Student: This site mixes oily patches with charged side chains. How does a binder cover the first without burying the second unpartnered? The target is a DUF98 domain-containing protein from Alteromonas, possibly just one domain of it, and the binder is a nanobody.

Target: MEPYYCKTENEQTLFRKDGFVKGWSIPQRGMEKQLPMEEVPPFLRTLLVTDGTVTKSLEAYFWEPVTVVPIDQGLRKAEYDVPWLKVSSGEDVLTREVKLQGANSHSVYATAFSIIRPKIIPAFFRQRLLRGEIGIGMLIRDSGMESYREVLEIGLERFPSFHYDENSNRIEKIKVLFRTYRIVLGGEAAILITERFPKALFE

Starting nanobody: EVQLVESGGGQVETGGSLRLSCQASGSTGSIYSMAWFRQRPGKEREFVATISMFGSSTTYGSSVKGRFTISRDNAKSTVYLQMNSLKPEDTAVYYCYAIAREPDSWGQGTQVTVSS

In silico complex, binder last:
Amino acid sequence: MEPYYCKTENEQTLFRKDGFVKGWSIPQRGMEKQLPMEEVPPFLRTLLVTDGTVTKSLEAYFWEPVTVVPIDQGLRKAEYDVPWLKVSSGEDVLTREVKLQGANSHSVYATAFSIIRPKIIPAFFRQRLLRGEIGIGMLIRDSGMESYREVLEIGLERFPSFHYDENSNRIEKIKVLFRTYRIVLGGEAAILITERFPKALFE
Amino acid sequence: EVQLVESGGGQVETGGSLRLSCQASGSTGSIYSMAWFRQRPGKEREFVATISMFGSSTTYGSSVKGRFTISRDNAKSTVYLQMNSLKPEDTAVYYCYAIAREPDSWGQGTQVTVSS
């Protein structure tokens, strides 16, 4: 059994290949067959590699304001080792889940789930993050800490629908394009983030 | 593959409480969410509650909101459904359901009977 974030530093990543040119493909979780990048909607290909603000990109593409909606946040014990973040099982972590939702359409264009090492975050910013006063982007900009992003994994997976219909006799899974990256702050792996984009909304 | 075993069903009087358990085994790291569904006599199976296995996000069906609470114990790979203020309309077979990277899994079901 492999927990979602239990991969090690020596596991293969697909981020740095010959770019997203014809013939490139990405893993499909739970399947041996890979997904050709030609089958990834073009705008999603851009989102998977961008260092820019995903929210602004979604606003420009869908032409409506996009709201960051908090779903869940809390301090908890890590249930498993998280090697990409150098976290051992039992260590304190801050977890955060948000939706990126169209203000007019109410469509959920993306979700983001984060695992944060609170001891790496200065106490002032940590407290504000816990109170919902700032997001991870603002923490990085305002802390003054040297930072960079490392994309660790990109793929397709079938994930529980963001829109739950209580009248359904099951929970649907939808195809999402995801990327998992970590943010290194001051030389320390500090934040691990998975962003998920429903493929159908971008087609 | 994930296997699910429900327990804690039984008979209880109106207004009473009951706690259902669902223990997961196998490839439990592949589970995104756990849920409870129920099938009342002569009815289609319906949603009761769900909980995310990565955080604590929960969602409830409108007929049980405020009375039922879903929770989890990650160390035991177990999800619970605390059912309070039970009504005869809550009589059903309750099914545990795991939404996973692999094919989804259903438990065998446990009977809950609420007497007048």
């Amino acid at each position: 059994m492999e927990p979602y974030y239990c991969k090690t530093e020596n596991e293969q990543t697909l981020f740095r290949k010959d770019g997203f040119v014809k013939g490139w493909s990405i893993p499909q979780r739970g399947m041996e067959k890979q997904l050709p990048m030609e089958e990834v909607p073009p705008f999603l290909r851009t989102l998977l590699v961008t260092d820019g603000t995903v929210t602004k990109s979604l606003e420009a593409y869908f032409w409506e304001p996009v709201t960051v909606v908090p779903i869940d946040q809390g301090l908890r014990k890590a249930e498993y080792d998280v090697p990409w973040l150098k976290v051992s099982s039992g260590e304190d972590v801050l977890t955060r889940e948000v939706k990126l939702q169209g203000a007019n359409s109410h469509s959920v264009y993306a979700t983001a789930f984060s695992i944060i090492r609170p001891k790496i975050i200065p106490a002032f910013f940590r407290q504000r993050l816990l109170r919902g006063e700032i997001g991870i982007g603002m923490l990085i900009r305002d802390s003054g800490m040297e930072s960079y992003r490392e994309v660790l994994e990109i793929g397709l997976e079938r994930f529980p629908s963001f829109h739950y219909d209580e009248n359904s006799n099951r929970i649907e899974k939808i195809k999402v394009l995801f990327r998992t990256y970590r943010i290194v702050l001051g030389g320390e792996a500090a934040i691990l983030i998975t962003e998920r984009f429903p493929k159908a909304l971008f087609e | 593959e994930v296997q699910l075993v429900e327990s804690g069903g039984g008979q209880v009087e109106t207004g009473g409480s009951l706690r259902l358990s669902c223990q997961a085994s196998g490839s439990t790291g592949s589970i995104y969410s756990m849920a409870w569904f129920r099938q009342r006599p002569g009815k289609e199976r319906e949603f009761v509650a769900t909980i995310s296995m990565f955080g604590s996000s929960t969602t409830y069906g409108s007929s049980v909101k405020g009375r039922f609470t879903i929770s989890r114990d990650n160390a035991k790979s177990t999800v619970y459904l605390q059912m309070n203020s039970l009504k005869p309309e809550d009589t059903a077979v309750y099914y545990c359901y795991a939404i996973a990277r692999e094919p989804d899994s259903w438990g065998q079901g446990t009977q809950v009977t609420v007497s007048s």

Tutor: All the structures and outcomes we discuss are computed, and none comes from an assay. Numbering runs sequentially along each chain, without an antibody scheme. Initially, the binder's Y32 and I99 flank the target's P160, while its F37 and Y97 meet the target's I171. Around them, the binder's R72 and D104 form salt bridges with the target's E79 and K173. Each step makes one or more swaps in the incumbent, the best binder so far.

Student: Start with S33L in CDR1, where serine only grazes the target's P160. Is it likely to harm binding?

Tutor: No, it is predicted to help, and L33 joins the incumbent. Leucine rests against the target's P160, probably covering a nonpolar ring that serine is too short and polar to cover well.

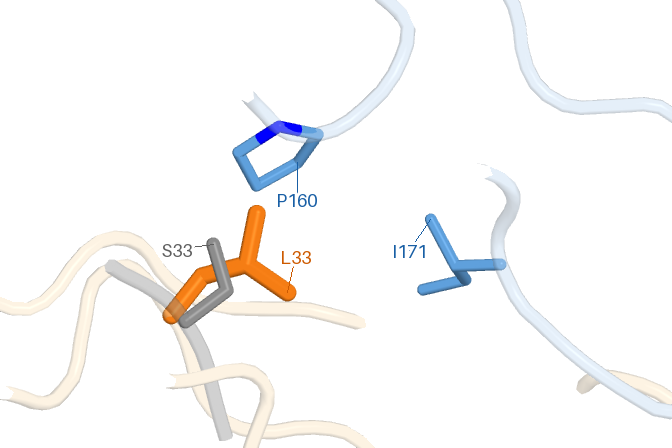
S33L near the target's P160 and I171, with the old side chain gray, the new one orange and target residues blue. These views use one predicted model apiece and draw its polar contacts as dashes; the text follows the consensus of the predictions, so the two can differ.

Student: Next come G29K and L33S in CDR1. Glycine has no lasting target contact, and leucine lies on the target's P160. Tighter, looser or the same?

Tutor: Looser, in the prediction, so the incumbent stays. Lysine finds no regular partner, and serine hardly reaches the target's P160. Undoing the leucine's gain could explain this, though lysine may contribute.

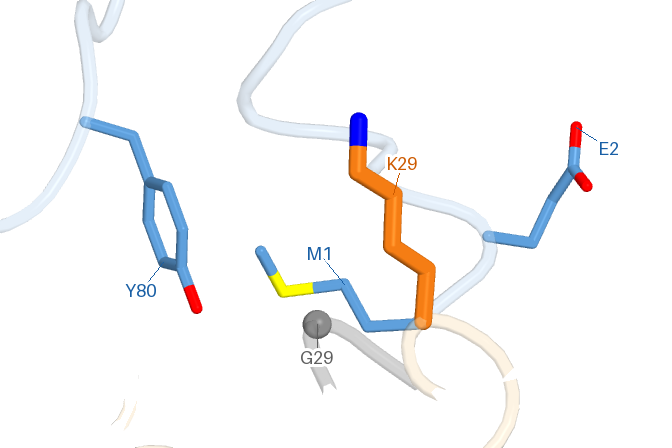
G29K with the target's M1, E2 and Y80.

Student: The binder's L33 contacts the target's P160, and T50 in CDR2 brushes the target's I171. With L33M and T50W, would binding get stronger?

Tutor: No, it is expected to weaken greatly. Both new side chains reach the target's I171, methionine keeps P160, and the binder's Y60 gains a backbone hydrogen bond to the target's Y164. However, the binder's F37 and Y97 stop packing against I171. The added bulk may displace better contacts.

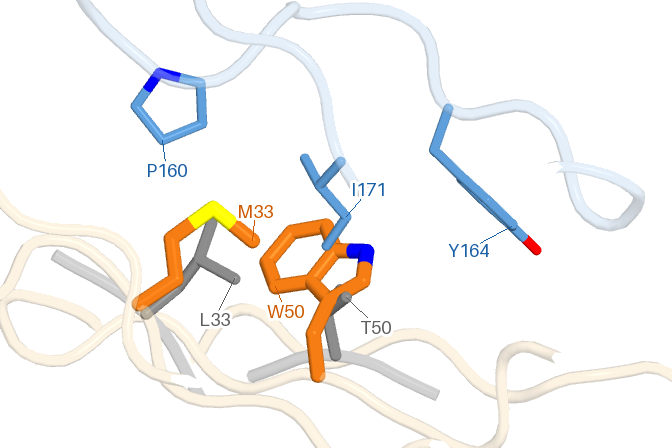
L33M and T50W with the target's P160, Y164 and I171.

Student: In CDR2, F54 leans on the target's F113. Would F54Y leave binding unaffected?

Tutor: Yes, essentially unaffected in the prediction, so phenylalanine stays. Tyrosine keeps the target's F113 and also meets its E2 and Y5. Those extra contacts bring no evident benefit.

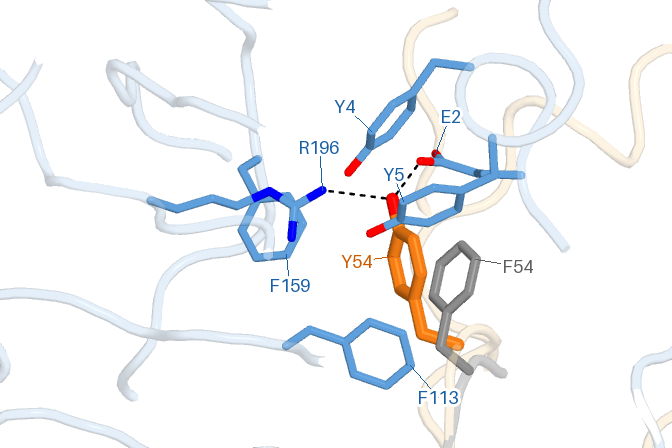
F54Y with the target's E2, Y5 and F113.

Student: Consider S56G with I99V. The CDR2 serine hydrogen-bonds to the target's R76 and, through its backbone, D72. The CDR3 isoleucine contacts the target's P160, I171 and K173. Is this variant a better one to order?

Tutor: Yes, predicted binding improves, and both swaps are carried forward. Valine keeps the same neighbours, glycine only skims its old partners, and the binder's F54 gains the target's F159. Smaller residues may let the loops settle more comfortably, but neither swap can claim the credit alone.

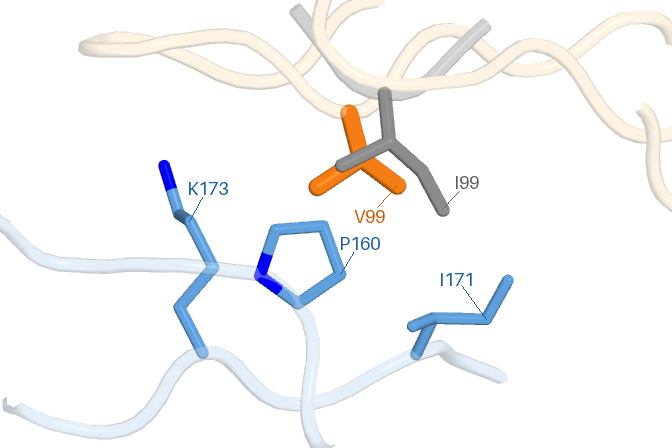
I99V with the target's P160, I171 and K173.

Student: What about T28M and V99D? The CDR1 threonine grazes the target's M1, and valine sits against the target's P160, I171 and K173. Is the pair harmful?

Tutor: Yes, it is predicted to be very harmful, with no reliable binding arrangement to inspect. I suspect the aspartate: burying a charge against proline and isoleucine is costly, even with lysine nearby. Methionine's share is unknown.

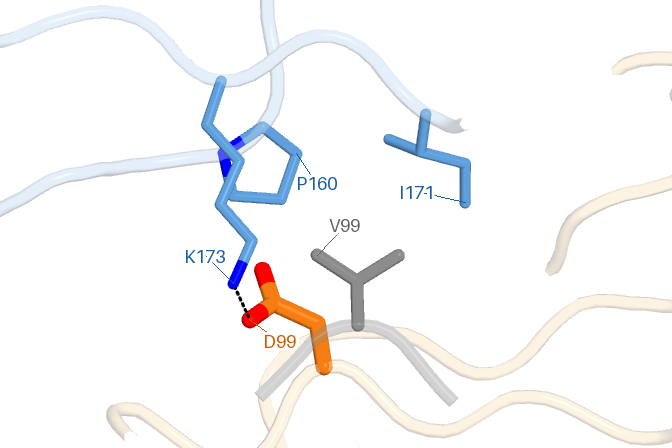
V99D with the target's P160, I171 and K173.

Student: Now A35D in CDR1 and E102P in CDR3. Alanine lightly touches the target's I171, and glutamate lightly touches its K173. Your verdict?

Tutor: Far looser, as modelled, and the binder cannot be placed with confidence. Aspartate would bring charge beside a hydrophobic patch, while proline restricts the loop and removes a backbone NH. Either could be responsible.

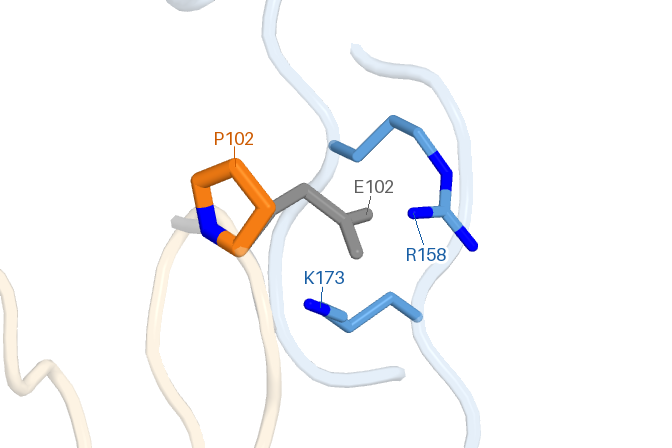
E102P, laid onto the earlier design's pose, with the target's R158 and K173.

Student: Take F54Y together with R101M. Phenylalanine now contacts the target's F113 and F159, and the CDR3 arginine skims the target's R29, G30 and K173. Would binding strengthen?

Tutor: Yes, it is predicted to, and both enter the incumbent. Tyrosine hydrogen-bonds to the backbone of the target's Y4 and nestles against Y5, Y80 and F113. Methionine meets the target's M1 and R29. The binder's G29 also gains a backbone-to-backbone hydrogen bond with that M1, and its Y32 packs against the target's E157.

Removing a positive charge near the target's R29 plausibly helps. Still, F54Y was neutral in a different background, so we cannot assign the gain to methionine alone.

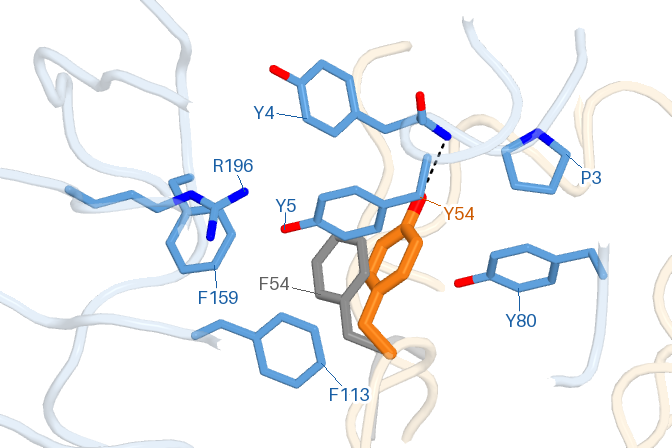
F54Y with the target's Y4, Y5, Y80 and F113.

Student: Suppose we combine A35D and M101I. Alanine is just within reach of the target's I171, and methionine lies against its M1 and R29. Is binding unaffected?

Tutor: No, predicted binding drops sharply, and no trustworthy complex emerges. Both variants containing A35D behave this way, which casts suspicion on charge there without clearing the branched isoleucine.

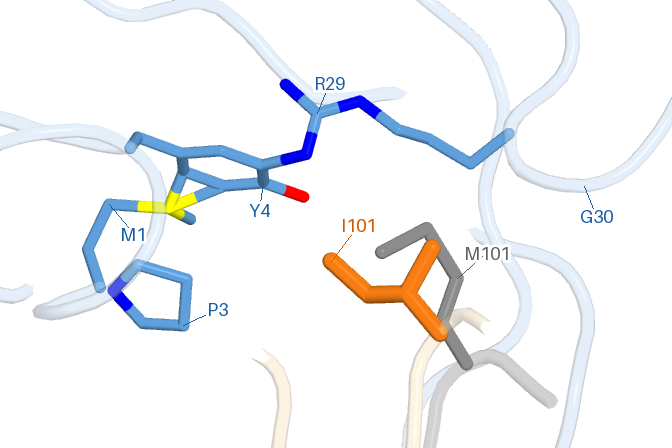
M101I with the target's M1, Y4 and R29.

Student: Would M101E with P103D be better or worse to order? Methionine has the target's M1 and R29, while the CDR3 proline has no consistent partner.

Tutor: Worse, by prediction. Glutamate only brushes the target's R29, G30 and K173, and aspartate makes no lasting contact. The binder's S57 gains the target's D72 and E97, but the hydrogen bonds from binder G29 to target M1 and binder G56 to target D72 disappear. An opposite charge near arginine seems a poor substitute for packing, though losing proline's rigidity may also matter.

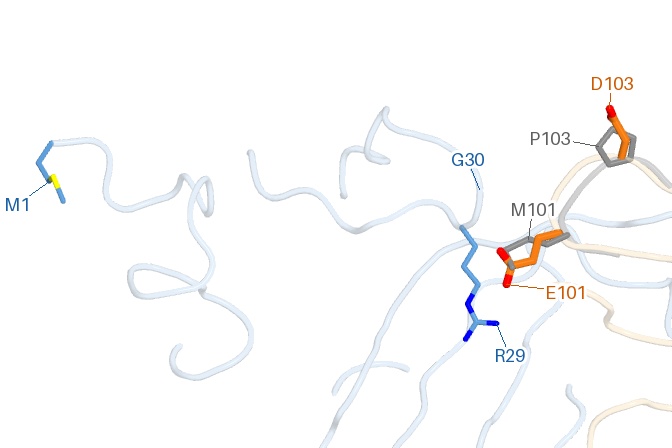
M101E and P103D with the target's M1, R29 and G30.

Student: In CDR1, Y32 hydrogen-bonds to the target's E157 and lies across E157, F159 and P160. The binder's V99 meets the target's P160, I171 and K173. Are Y32G and V99I together likely to hurt?

Tutor: Yes, severely in the prediction, leaving the binder's placement uncertain. Isoleucine occupied position 99 in earlier designs, so glycine is the likelier cause. It removes both the ring and its hydroxyl.

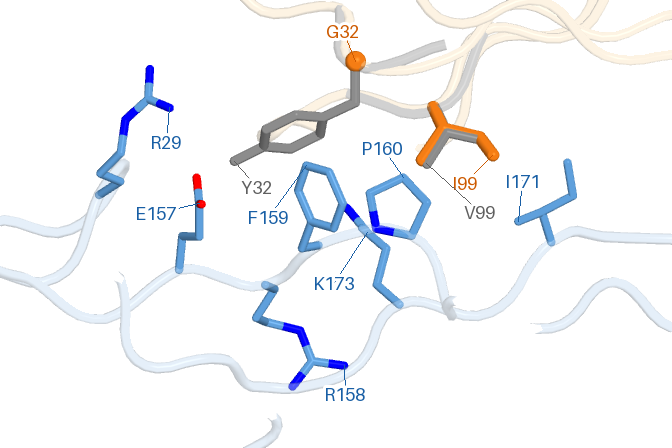
Y32G and V99I, laid onto the earlier design's pose, with the target's E157, F159, P160 and I171.

Student: S57 in CDR2 makes glancing contact with the target's I71, D72 and E97. Is S57I tighter, looser or the same?

Tutor: Much looser, as computed. Isoleucine does settle against the target's I71, but the binder's G56 loses its backbone hydrogen bond to the target's D72. A bulky, oily group probably suits this partly acidic edge poorly, despite the new contact.

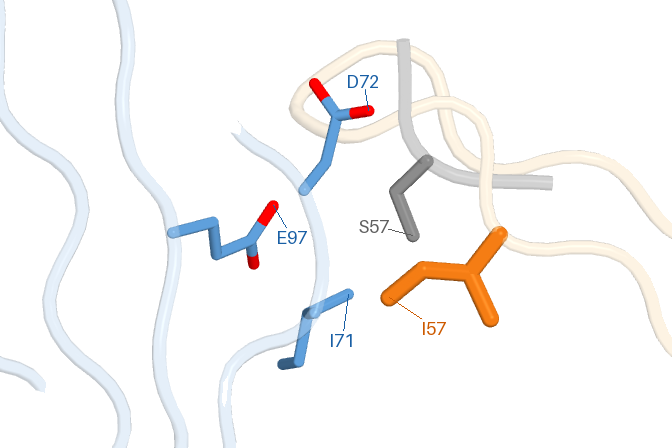
S57I with the target's I71, D72 and E97.

Student: If the binder carried S30L and A35M, would it bind more strongly? These CDR1 residues currently just graze the target's M1 and I171, respectively.

Tutor: No, it is expected to bind far more weakly. Leucine reaches the target's Y4, the new methionine its I171, and the binder's M53 its M1. But the binder's G29 loses its hydrogen bond, and its F37 loses the target's R170 and I171. As with L33M and T50W, added bulk near I171 may push an existing contact aside.

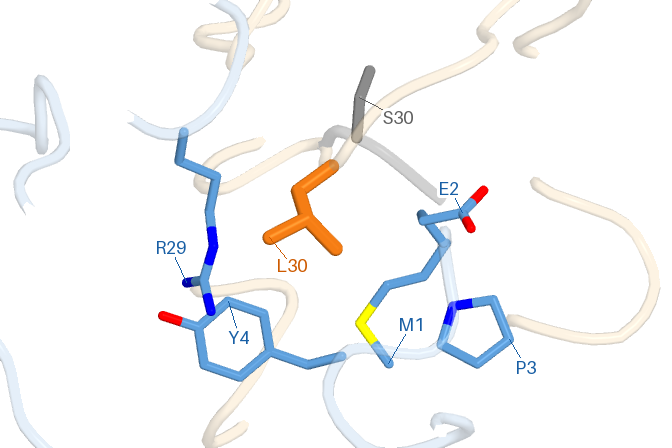
S30L with the target's M1, P3 and Y4.

Student: The binder's L33 covers the target's P160, and T59 in CDR2 contacts the target's Y164. Would L33D with T59I leave binding unchanged?

Tutor: No, modelled binding falls. Isoleucine retains the target's Y164, but aspartate scarcely meets P160. The binder's S57 gains a hydrogen bond to the target's E97, while its G29 loses the one to M1. Losing the nonpolar cover on proline is the likelier cause.

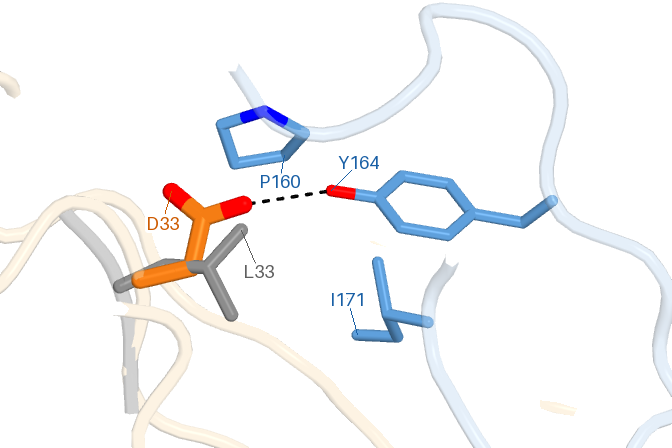
L33D with the target's P160, Y164 and I171.

Student: How about ordering Y32T with V99I? Tyrosine spans the target's E157, F159 and P160, hydrogen-bonding to E157, and valine touches its P160, I171 and K173.

Tutor: Predicted binding is worse than the incumbent's. Threonine keeps the target's E157 and F159 and bonds to the R158 backbone, but gives up P160 and the E157 hydrogen bond. Isoleucine adds the target's R158 and F159. Other contacts shift, including loss of the hydrogen bonds from the binder's G29 and G56. This fares better than Y32G with the same partner swap, suggesting that threonine does part of tyrosine's job.

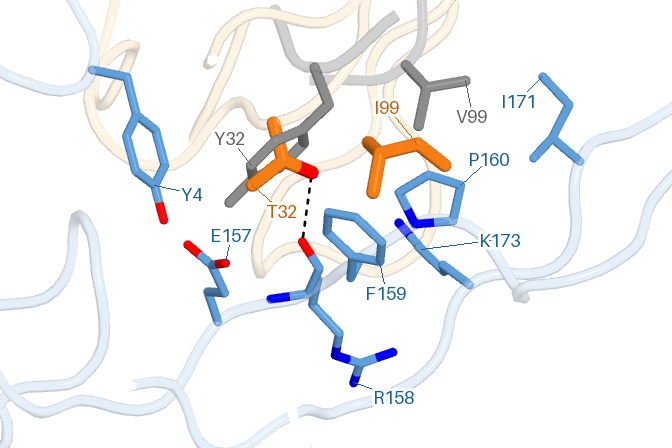
Y32T and V99I with the target's E157, R158, F159 and P160.

Student: Next are G29D and S57M. Glycine bonds backbone to backbone with the target's M1, and serine skims its I71, D72 and E97. Is that harmful?

Tutor: Yes, it is predicted to be. Aspartate has no stable contact, and methionine lies against the target's I71. Glycine may permit a backbone shape needed for the lost bond, and methionine may share isoleucine's drawback at position 57.

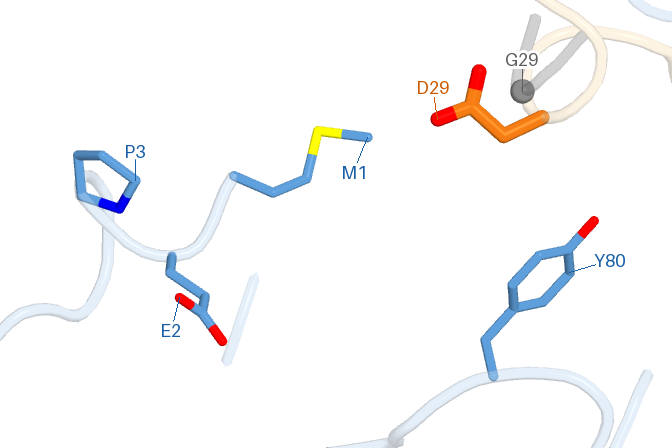
G29D with the target's M1, E2 and Y80.

Student: Your verdict on L33F with G55P? Leucine rests on the target's P160, and the CDR2 glycine brushes its D72, R76, T95 and F113.

Tutor: Far looser, in the prediction. Phenylalanine keeps the target's P160, while proline meets F113 and makes a backbone hydrogen bond to R76. The binder's S57 bonds to the target's E97, but its G29 and G56 lose their hydrogen bonds and its Y97 leaves the target's R170. A stiffened turn or an oversized ring could each disturb the fit.

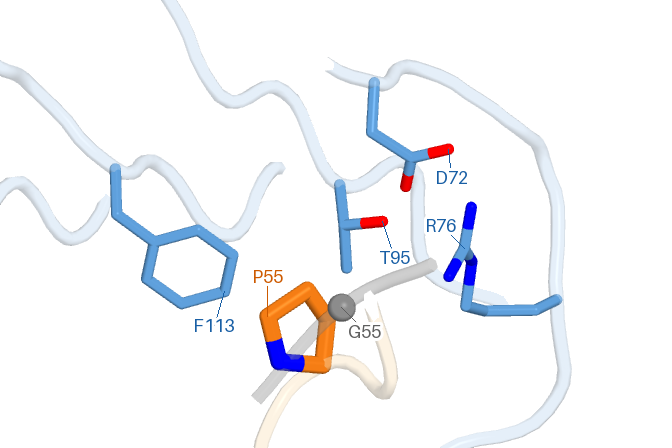
G55P with the target's D72, R76, T95 and F113.

Student: Which design comes out best overall?

Tutor: The one carrying S33L, F54Y, S56G, I99V and R101M. It is predicted to bind far better than the start, with a confidently modelled interface.

Final nanobody: EVQLVESGGGQVETGGSLRLSCQASGSTGSIYLMAWFRQRPGKEREFVATISMYGGSTTYGSSVKGRFTISRDNAKSTVYLQMNSLKPEDTAVYYCYAVAMEPDSWGQGTQVTVSS

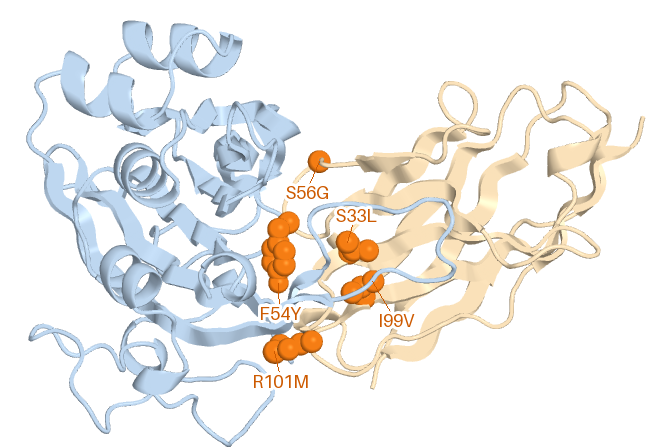
The whole final complex, with the target pale blue, the binder pale orange and side chains that differ from the start as orange spheres.

Student: So what does this target want from a binder?

Tutor: The predictions favor closely fitted nonpolar cover over the target's P160 and I171, supplied by the binder's Y32, L33, F37, Y97 and V99, with Y32 also bonding to the target's E157. They favor an aromatic binder residue at 54 against the target's F113, and methionine at 101 beside the target's M1 and R29. Around that core, the best design pairs the binder's R72 and N74 with the target's E79, S62 with E166, and D104 with K173, though no step tests these.

They also favor keeping binder positions 29, 35, 55, 56 and 57 small. Avoid acids at 33, 35 and 99, extra bulk near the target's I171, and large hydrophobic residues at 57. Most of these warnings rest on paired swaps, so they are tentative. Here, a new contact often comes at the expense of one the binder already has.